# Mutating a minibinder against a Luteimonas CdiI protein

The target is a CdiI immunity protein domain-containing protein from Luteimonas.

Target sequence: MSDFPALRNFLSAYFHQDWAVEHDTPGAVVDYFVEGESALQVAQLRDEIARLLEQGLDEDELAGQVRDLGSEYDPSLDGGNYQEWLRDIEERLTA

Starting binder: DEDEEEKKEKIEAKISNILFYFQAFLSNAKRIIELIIKLITVEEKVEEGENAEENEKKMKKVMKHLVRNIKNLLKSFRFLIEEIIELIALLQ

Folding the sequences together gives this model.
Amino acid sequence: MSDFPALRNFLSAYFHQDWAVEHDTPGAVVDYFVEGESALQVAQLRDEIARLLEQGLDEDELAGQVRDLGSEYDPSLDGGNYQEWLRDIEERLTA
Amino acid sequence: DEDEEEKKEKIEAKISNILFYFQAFLSNAKRIIELIIKLITVEEKVEEGENAEENEKKMKKVMKHLVRNIKNLLKSFRFLIEEIIELIALLQ
């Protein structure tokens, strides 16, 4: 089914349809996840993001996979892209 | 032999995913319990009239998080069941 359980949980549960009503920024969503989840779950999310980025997908393929994992946030609407967004999350989870 | 090793790897992955989603389910349940306790405390302060506007804002925020965590509990349970069903299919 899914090779990315932590990403699926994170994206579908935290970047849902109403995420921007609940949080001011995508970064605030990440902070909320870290505040409420175990260190093990945070580490697994970080590792899965690294693994997804290592696949060398182009932007369209990456957007498709992230959307299929349940994300309702589209970083292109804020002038970014999915690769940059995922790297920002990974760095925020590492700090 | 190679087919058996590949099947073993798939089984181990499903068990790992099951464990992950079970932990996510428990995390959401814990947060729900904490939020229910907080909601009761805030409701008591609102009924007492203490700082009514501030406590109404706090109650709305707690309620928003409670609803969200209930939705997340249901999602993690769904993902858990899906992985269990797929594991059962692999064992057949």

Every structure and outcome here is computed, with each effect judged by comparing predicted interfaces rather than by measurement.

## Step 1: Tyr21 to Asn, Arg31 to Lys, Leu80 to Ile

After these binder mutations, does binding go down relative to the parent, our best design so far?

Prediction: Yes, sharply, and no reliable pose emerges. In the parent's first helix, Tyr21 rests on target Pro5, while Arg31 hydrogen-bonds to target Tyr14 and lies against Tyr32 and Gly36. Leu80, in the second helix, has no steady partner. Lysine keeps arginine's charge but lacks its flat, hydrogen-bonding guanidinium group, which may matter. We keep the starting design.

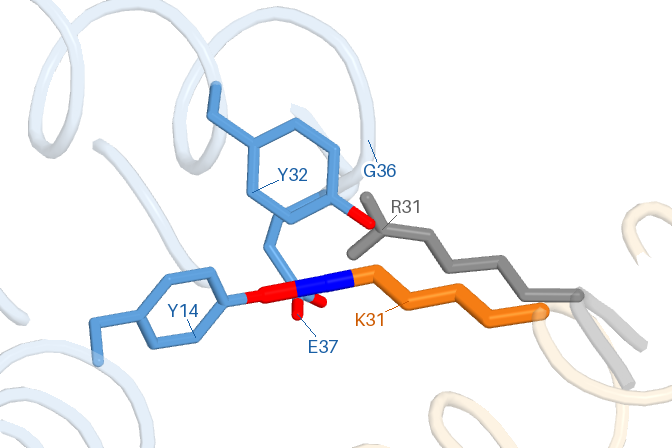
Arg31 to Lys, with the old side chain gray, the new one orange, and target Tyr14, Tyr32, Gly36 and Glu37 blue. Throughout, dashed lines are the polar contacts of just the one model drawn; the text counts only contacts that most of the models share.

## Step 2: Ala24 to Phe

Does Ala24 to Phe make the binder stickier?

Prediction: No, less sticky. Ala24, in the first helix, only grazes target Asn9 and Gln41. Phenylalanine presses on both and reaches Ala13, Tyr14 and Glu37. The added contacts do not explain the loss, though the ring may crowd a partly polar spot. The parent stays.

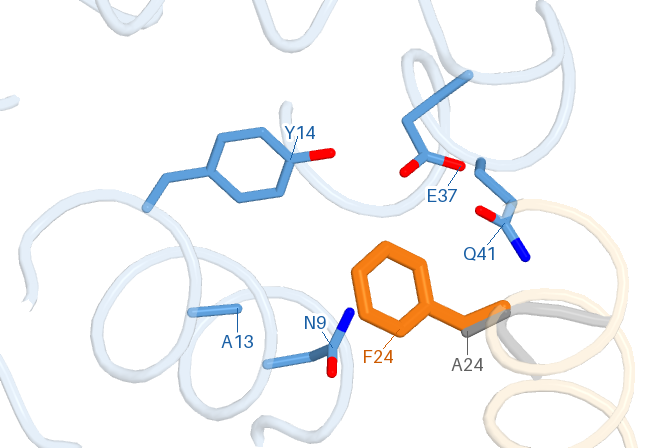
Ala24 to Phe beside target Asn9, Ala13, Tyr14, Glu37 and Gln41.

## Step 3: Phe20 to Ile, Arg68 to Tyr, Phe79 to Trp

Suppose a colleague thinks this variant binds more poorly than the parent. Is that true?

Prediction: No, it binds more strongly. In the first helix, Ile20 keeps phenylalanine's packing on target Pro5, Ala6 and Gln44 but releases Asn9 and Gln41. In the second, Tyr68 still lies on target His16, trading arginine's salt bridge with Glu22 for packing and a hydrogen bond with Asp18. The larger ring of Trp79 extends from target Arg8 to Asn9 and Ser12.

Binder Tyr21 also gains a hydrogen bond to target Arg8, while others to Tyr32 and Ser12 disappear. We cannot divide the credit, and all three mutations enter the new parent.

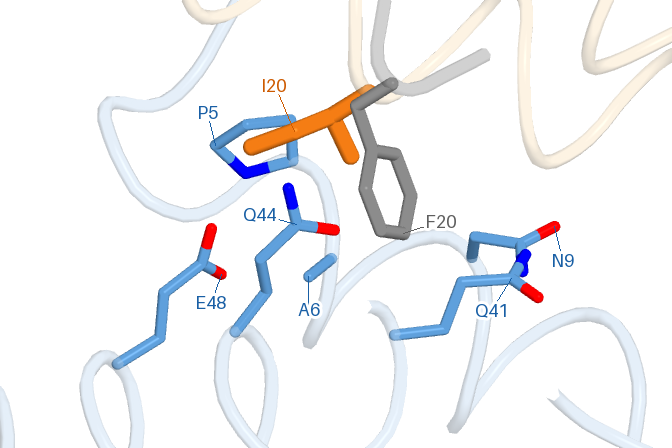
Phe20 to Ile among target Pro5, Ala6, Asn9, Gln41 and Gln44.

## Step 4: Ile20 to Met, Tyr21 to Lys, Ala24 to Val, Arg31 to Gln

Quick question: do these mutations improve binding?

Prediction: No, it is far worse, without a dependable pose. All four alter the first helix's contact face. Position 20 becomes more flexible, 21 loses its ring and 24 grows. Neutral glutamine cannot reproduce the salt bridge that Arg31 makes to target Glu37 in this parent. Any of these could contribute, and none is kept.

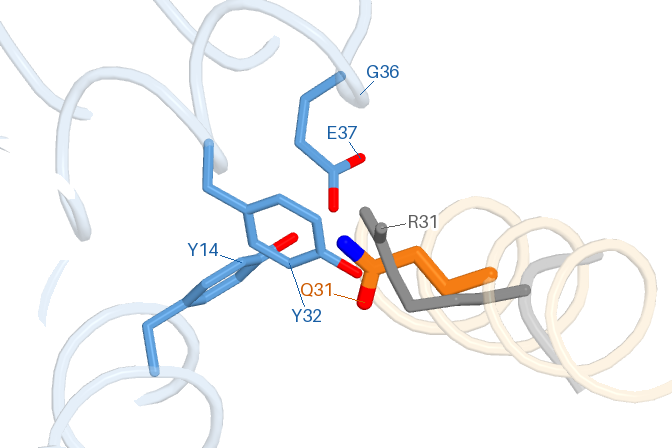
Arg31 to Gln, laid onto the parent's pose, near target Tyr14, Tyr32 and Glu37.

## Step 5: Lys14 to Arg, Arg31 to Lys, Lys64 to Ile, Phe77 to Pro

After these four mutations, is binding going down?

Prediction: Yes, it goes down. Arg14 gains a salt bridge to target Asp3, but Lys31 only brushes Tyr14, Tyr32 and Glu37, which arginine engages firmly. Ile64 gives up a salt bridge to target Asp18 and settles on Val21 and Glu22. Position 77 has no steady contact either way, although proline may strain the second helix. The parent stays.

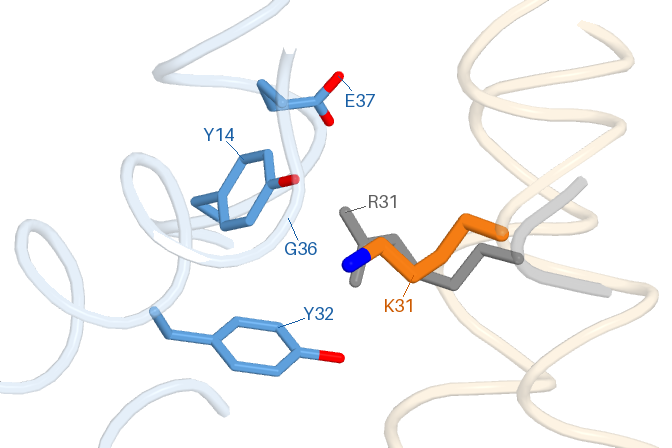
Arg31 to Lys near target Tyr14, Tyr32, Gly36 and Glu37.

## Step 6: Glu83 to Asn

Is the binder stickier with Glu83 to Asn?

Prediction: No, about equally sticky. Neither side chain holds the target steadily from this site late in the second helix, which may be why removing the charge matters little. Elsewhere, gains and losses appear to balance. We retain Glu83.

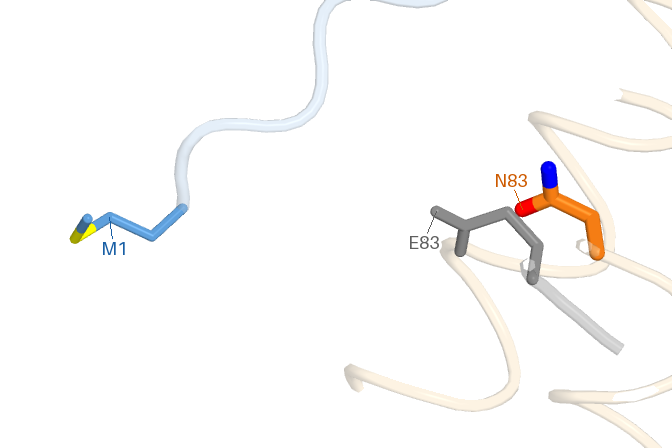
Glu83 to Asn near target Met1.

## Step 7: Ala24 to Phe

Is our colleague right that this mutation, made in the current parent, weakens binding?

Prediction: Yes, it binds more poorly. Where alanine skims target Asn9 and Gln41, the ring now meets those two plus Ala6, Phe33 and Glu37. The same mutation has lost on its own in two backgrounds, suggesting that this site suits a small residue. Ala24 stays.

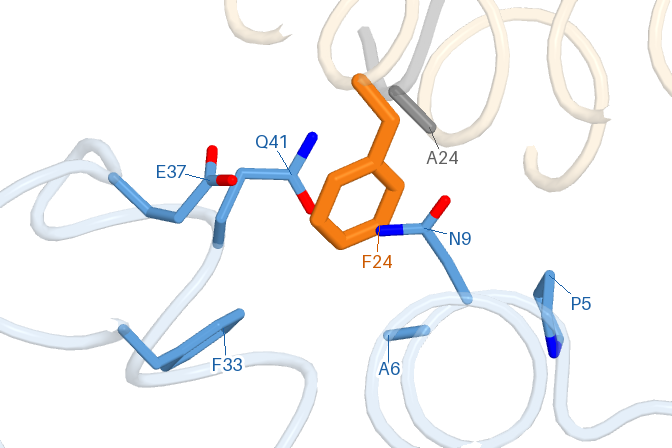
Ala24 to Phe among target Ala6, Asn9, Phe33, Glu37 and Gln41.

## Step 8: Glu34 to Arg, Thr41 to Glu, Asn72 to His, Ser76 to Leu

Does this set make the binder bind better?

Prediction: Yes, binding goes up. In the second helix, Asn72 packs on target Ala13 and hydrogen-bonds to its backbone. Histidine instead bonds to Asn9 and covers both Ser12 and Ala13, plausibly because its ring offers polar atoms and a flat surface together. Leu76 just reaches target Asn9, while binder positions 34 and 41 make no steady contact before or after. No mutation is isolated here, and all four pass into the new parent.

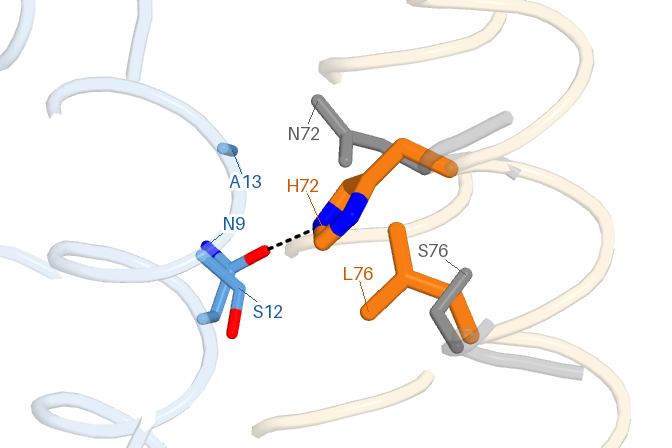
Asn72 to His and Ser76 to Leu beside target Asn9, Ser12 and Ala13.

## Step 9: Asn17 to Gln, Ala24 to Ser, Lys64 to His, Tyr68 to Lys

With these mutations, does binding fall?

Prediction: Yes, a long way. Gln17 moves its hydrogen bond from target Asp3 to the Ser2 backbone, and Ser24 touches Asn9 as alanine does. His64 loses the salt bridge to target Asp18 but bonds to Glu22. Lys68 takes over that bridge, giving up tyrosine's packing on Ala13 and its bond to the Ser12 backbone. Losing the ring may hurt, but the contacts hardly explain so large a drop. The parent stays.

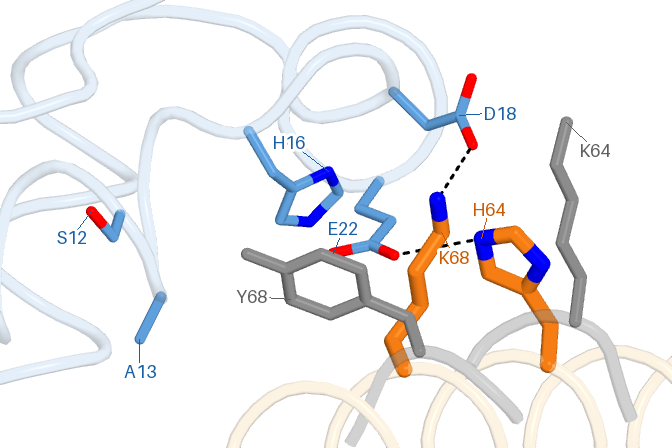
Tyr68 to Lys and Lys64 to His near target Ser12, Ala13, His16, Asp18 and Glu22.

## Step 10: Leu19 to Tyr, Arg31 to Ala, Leu76 to Phe

Do these three make the binder stickier?

Prediction: No, much less sticky, and the pose is uncertain. Leu19 and Leu76 have little or no target contact before gaining rings. Arg31, however, stacks against and hydrogen-bonds to target Tyr14 and Tyr32, which alanine cannot do. That makes it the likeliest cause, though it never changes alone. We keep the parent.

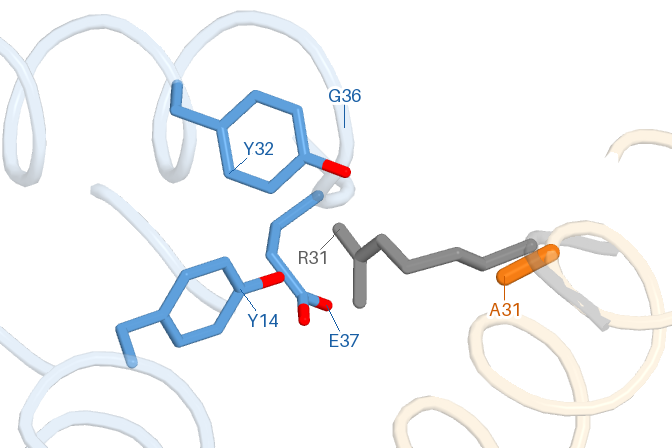
Arg31 to Ala, laid onto the parent's pose, near target Tyr14 and Tyr32.

## Step 11: Lys14 to Val

Our colleague expects Lys14 to Val to bind more poorly. Does it?

Prediction: No, it binds more strongly. Lys14, in the first helix, has no steady partner, whereas valine packs on target Met1. Binder Ala13 joins it there, and Asn17 and Tyr21 gain hydrogen bonds to target Ser2. A compact nonpolar side chain seems to help settle the target's N-terminus against the helix. This single mutation earns the credit and gives us a new parent.

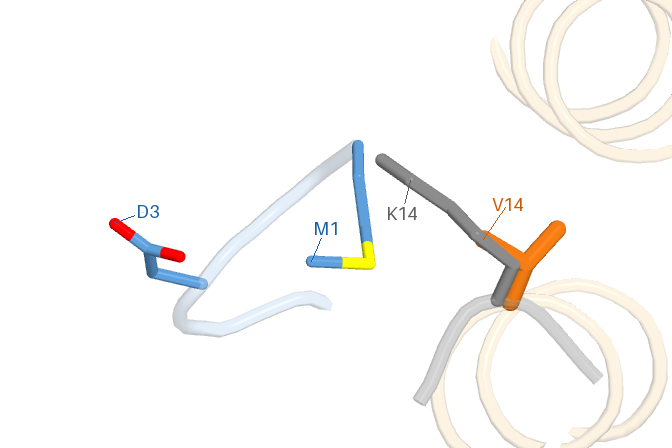
Lys14 to Val near target Met1 and Asp3.

## Step 12: Ile20 to Phe, Lys64 to Asn, His72 to Leu, Trp79 to Glu

Quickly, is binding any better with these four?

Prediction: No, it is far worse, and no convincing pose appears. The mutations disturb Ile20's packing around target Pro5 and Leu40, and remove Lys64's bridge to Asp18, His72's bond to Asn9 and Trp79's ring against Arg8. The starting design docks with Phe20, so that residue alone seems an unlikely explanation. The parent stays.

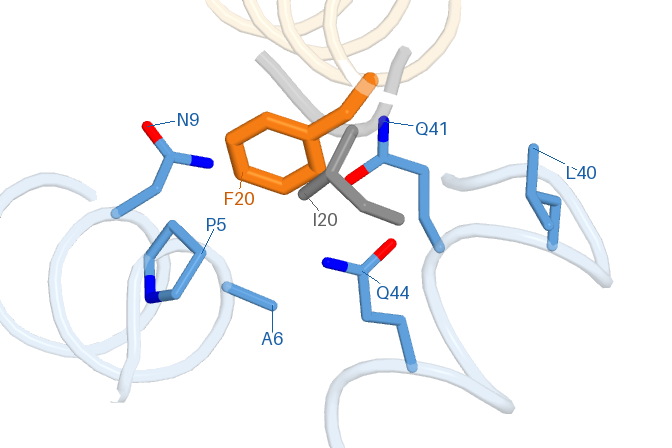
Ile20 to Phe among target Pro5, Ala6, Leu40, Gln41 and Gln44.

## Step 13: Ala13 to Gln, His72 to Asn, Glu83 to Asn

After these mutations, does binding decline?

Prediction: Yes, it declines. Binder Gln13 leaves target Met1, and Val14 loses hold of it too. Asn72 returns to target Ala13, abandoning Asn9 and Ser12. Glu83, unlike in step 6, now packs on target Met1 and hydrogen-bonds to Ser2, and asparagine does neither. A previously harmless mutation may become costly once the N-terminus is engaged. None is carried forward.

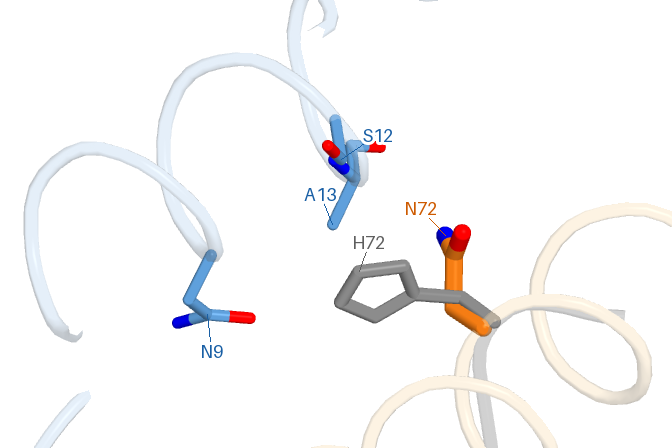
His72 to Asn beside target Asn9, Ser12 and Ala13.

## Step 14: His65 to Phe, Tyr68 to His, Leu76 to Ala

Is the binder stickier with these second-helix mutations?

Prediction: No, less sticky. Phe65 cannot make histidine's hydrogen bond to target Tyr32 and rests on Val21 and Glu22. His68 keeps target His16 but no longer reaches Asp18, and Ala76 loses a faint touch on Asn9. These rings probably need well-placed polar groups as well as bulk. The parent stays.

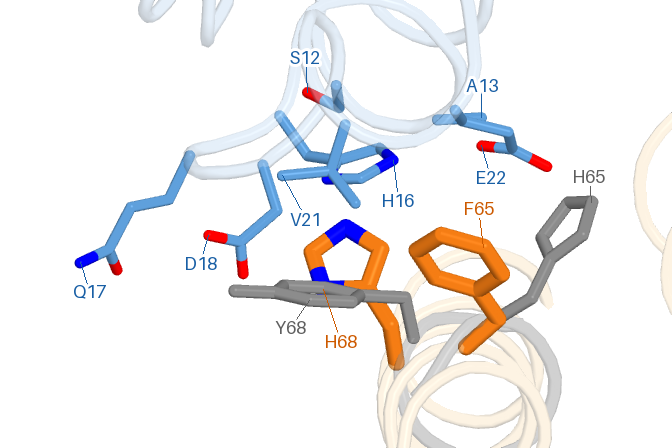
Tyr68 to His and His65 to Phe near target His16, Asp18, Val21 and Glu22.

## Step 15: Ile20 to Gly, Lys64 to His, Tyr68 to Asn

Would our colleague be right to expect poorer binding here?

Prediction: Yes, much poorer. Gly20 has no side chain to cover target Pro5, Ala6, Leu40 and Gln44, and glycine tends to loosen helices. His64 touches target Asp18 without lysine's salt bridge, while Asn68 bonds to Glu22 in place of Asp18. Both helices seem to lose an anchor, and we keep the parent.

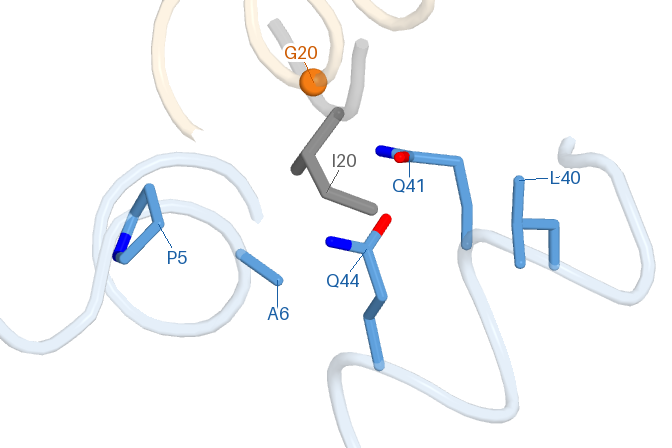
Ile20 to Gly among target Pro5, Ala6, Leu40, Gln41 and Gln44.

## Step 16: Asn17 to Trp, Ser27 to Asp, His72 to Phe

Quick question: does this trio raise binding?

Prediction: No, it drops steeply. Trp17 packs on target Met1 and Pro5 but loses the bond to Ser2. In the first helix, Ser27 hydrogen-bonds to target Gly36 and Glu37; aspartate bonds to Ser38 instead and puts a negative charge beside Glu37, probably causing repulsion. Phe72 keeps histidine's packing but cannot hydrogen-bond to target Asn9. The parent stays.

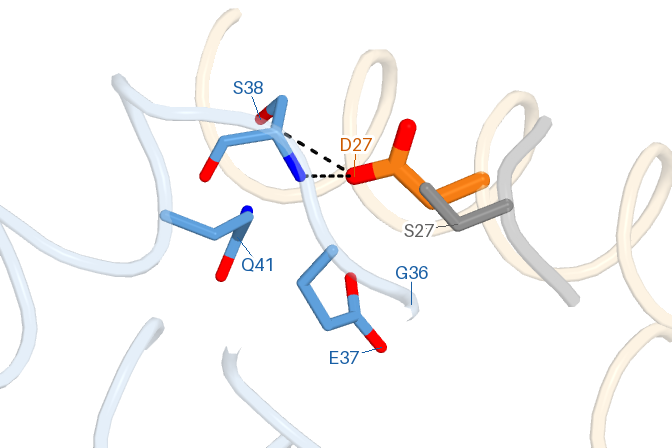
Ser27 to Asp beside target Gly36, Glu37 and Ser38.

## Step 17: Ala13 to Met, Leu19 to Tyr, Ile20 to His

After these first-helix mutations, does binding go down?

Prediction: Yes, greatly. Met13 and Tyr19 preserve their contacts with target Met1 and Leu40, respectively. His20 gains a hydrogen bond to target Gln44 but loses Leu40 and a backbone bond with Gln41, while binder Tyr21 releases target Ser2. A polar ring may suit this patch less than isoleucine, though the blame cannot be separated. The parent stays.

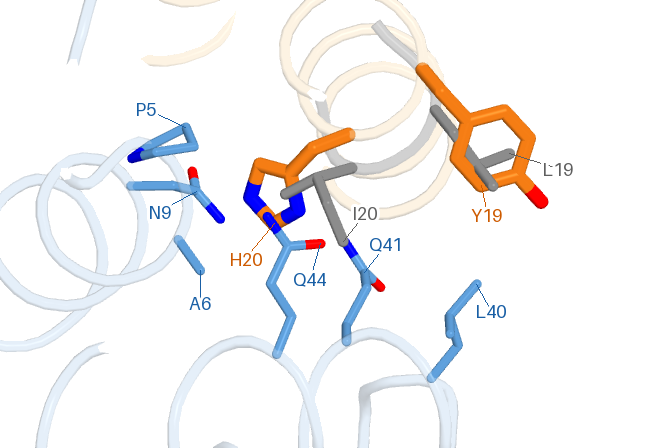
Ile20 to His and Leu19 to Tyr near target Pro5, Ala6, Leu40, Gln41 and Gln44.

## What does this target want from a binder?

The best design is the one from step 11, which also carries the mutations of steps 3 and 8. It is predicted to bind far better than the starting design, with a confidently modelled interface.

Final binder: DEDEEEKKEKIEAVISNILIYFQAFLSNAKRIIRLIIKLIEVEEKVEEGENAEENEKKMKKVMKHLVYNIKHLLKLFRWLIEEIIELIALLQ

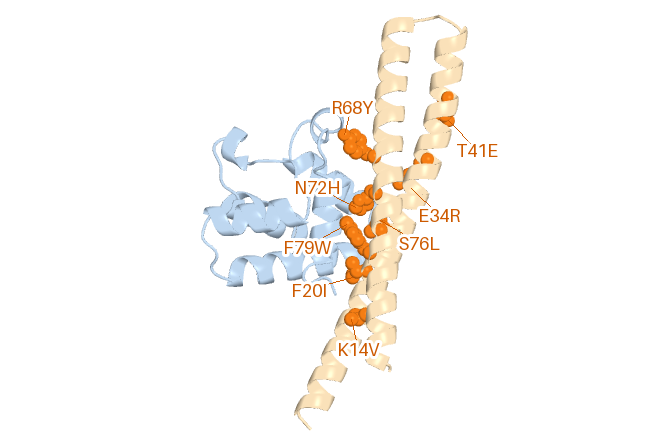
The final complex, with the target pale blue, the binder pale orange and side chains that differ from the start as orange spheres.

On the first helix, the predictions favor compact nonpolar residues at 13 and 14 against target Met1, with Asn17 and Tyr21 bonding to target Ser2. They favor isoleucine at 20 over target Pro5, Ala6 and Leu40, alanine at 24, and a small, neutral hydrogen-bonding residue at 27 beside target Glu37. Arginine at 31 suits target Tyr14 and Tyr32, and every variant replacing it fares worse.

On the second helix, they favor Lys64's positive charge at target Asp18, and rings that can hydrogen-bond: His65 at target Tyr32, Tyr68 at His16 and Asp18, and His72 at Asn9. Trp79 covers target Arg8, and Glu83 holds the N-terminus.

The predictions argue against a bulky ring at 24, an acid at 27, glycine or histidine at 20, and purely nonpolar replacements for the histidines. Only valine at 14 and the penalty for phenylalanine at 24 show their effects in single mutations; the other preferences are inferred from contacts and grouped changes.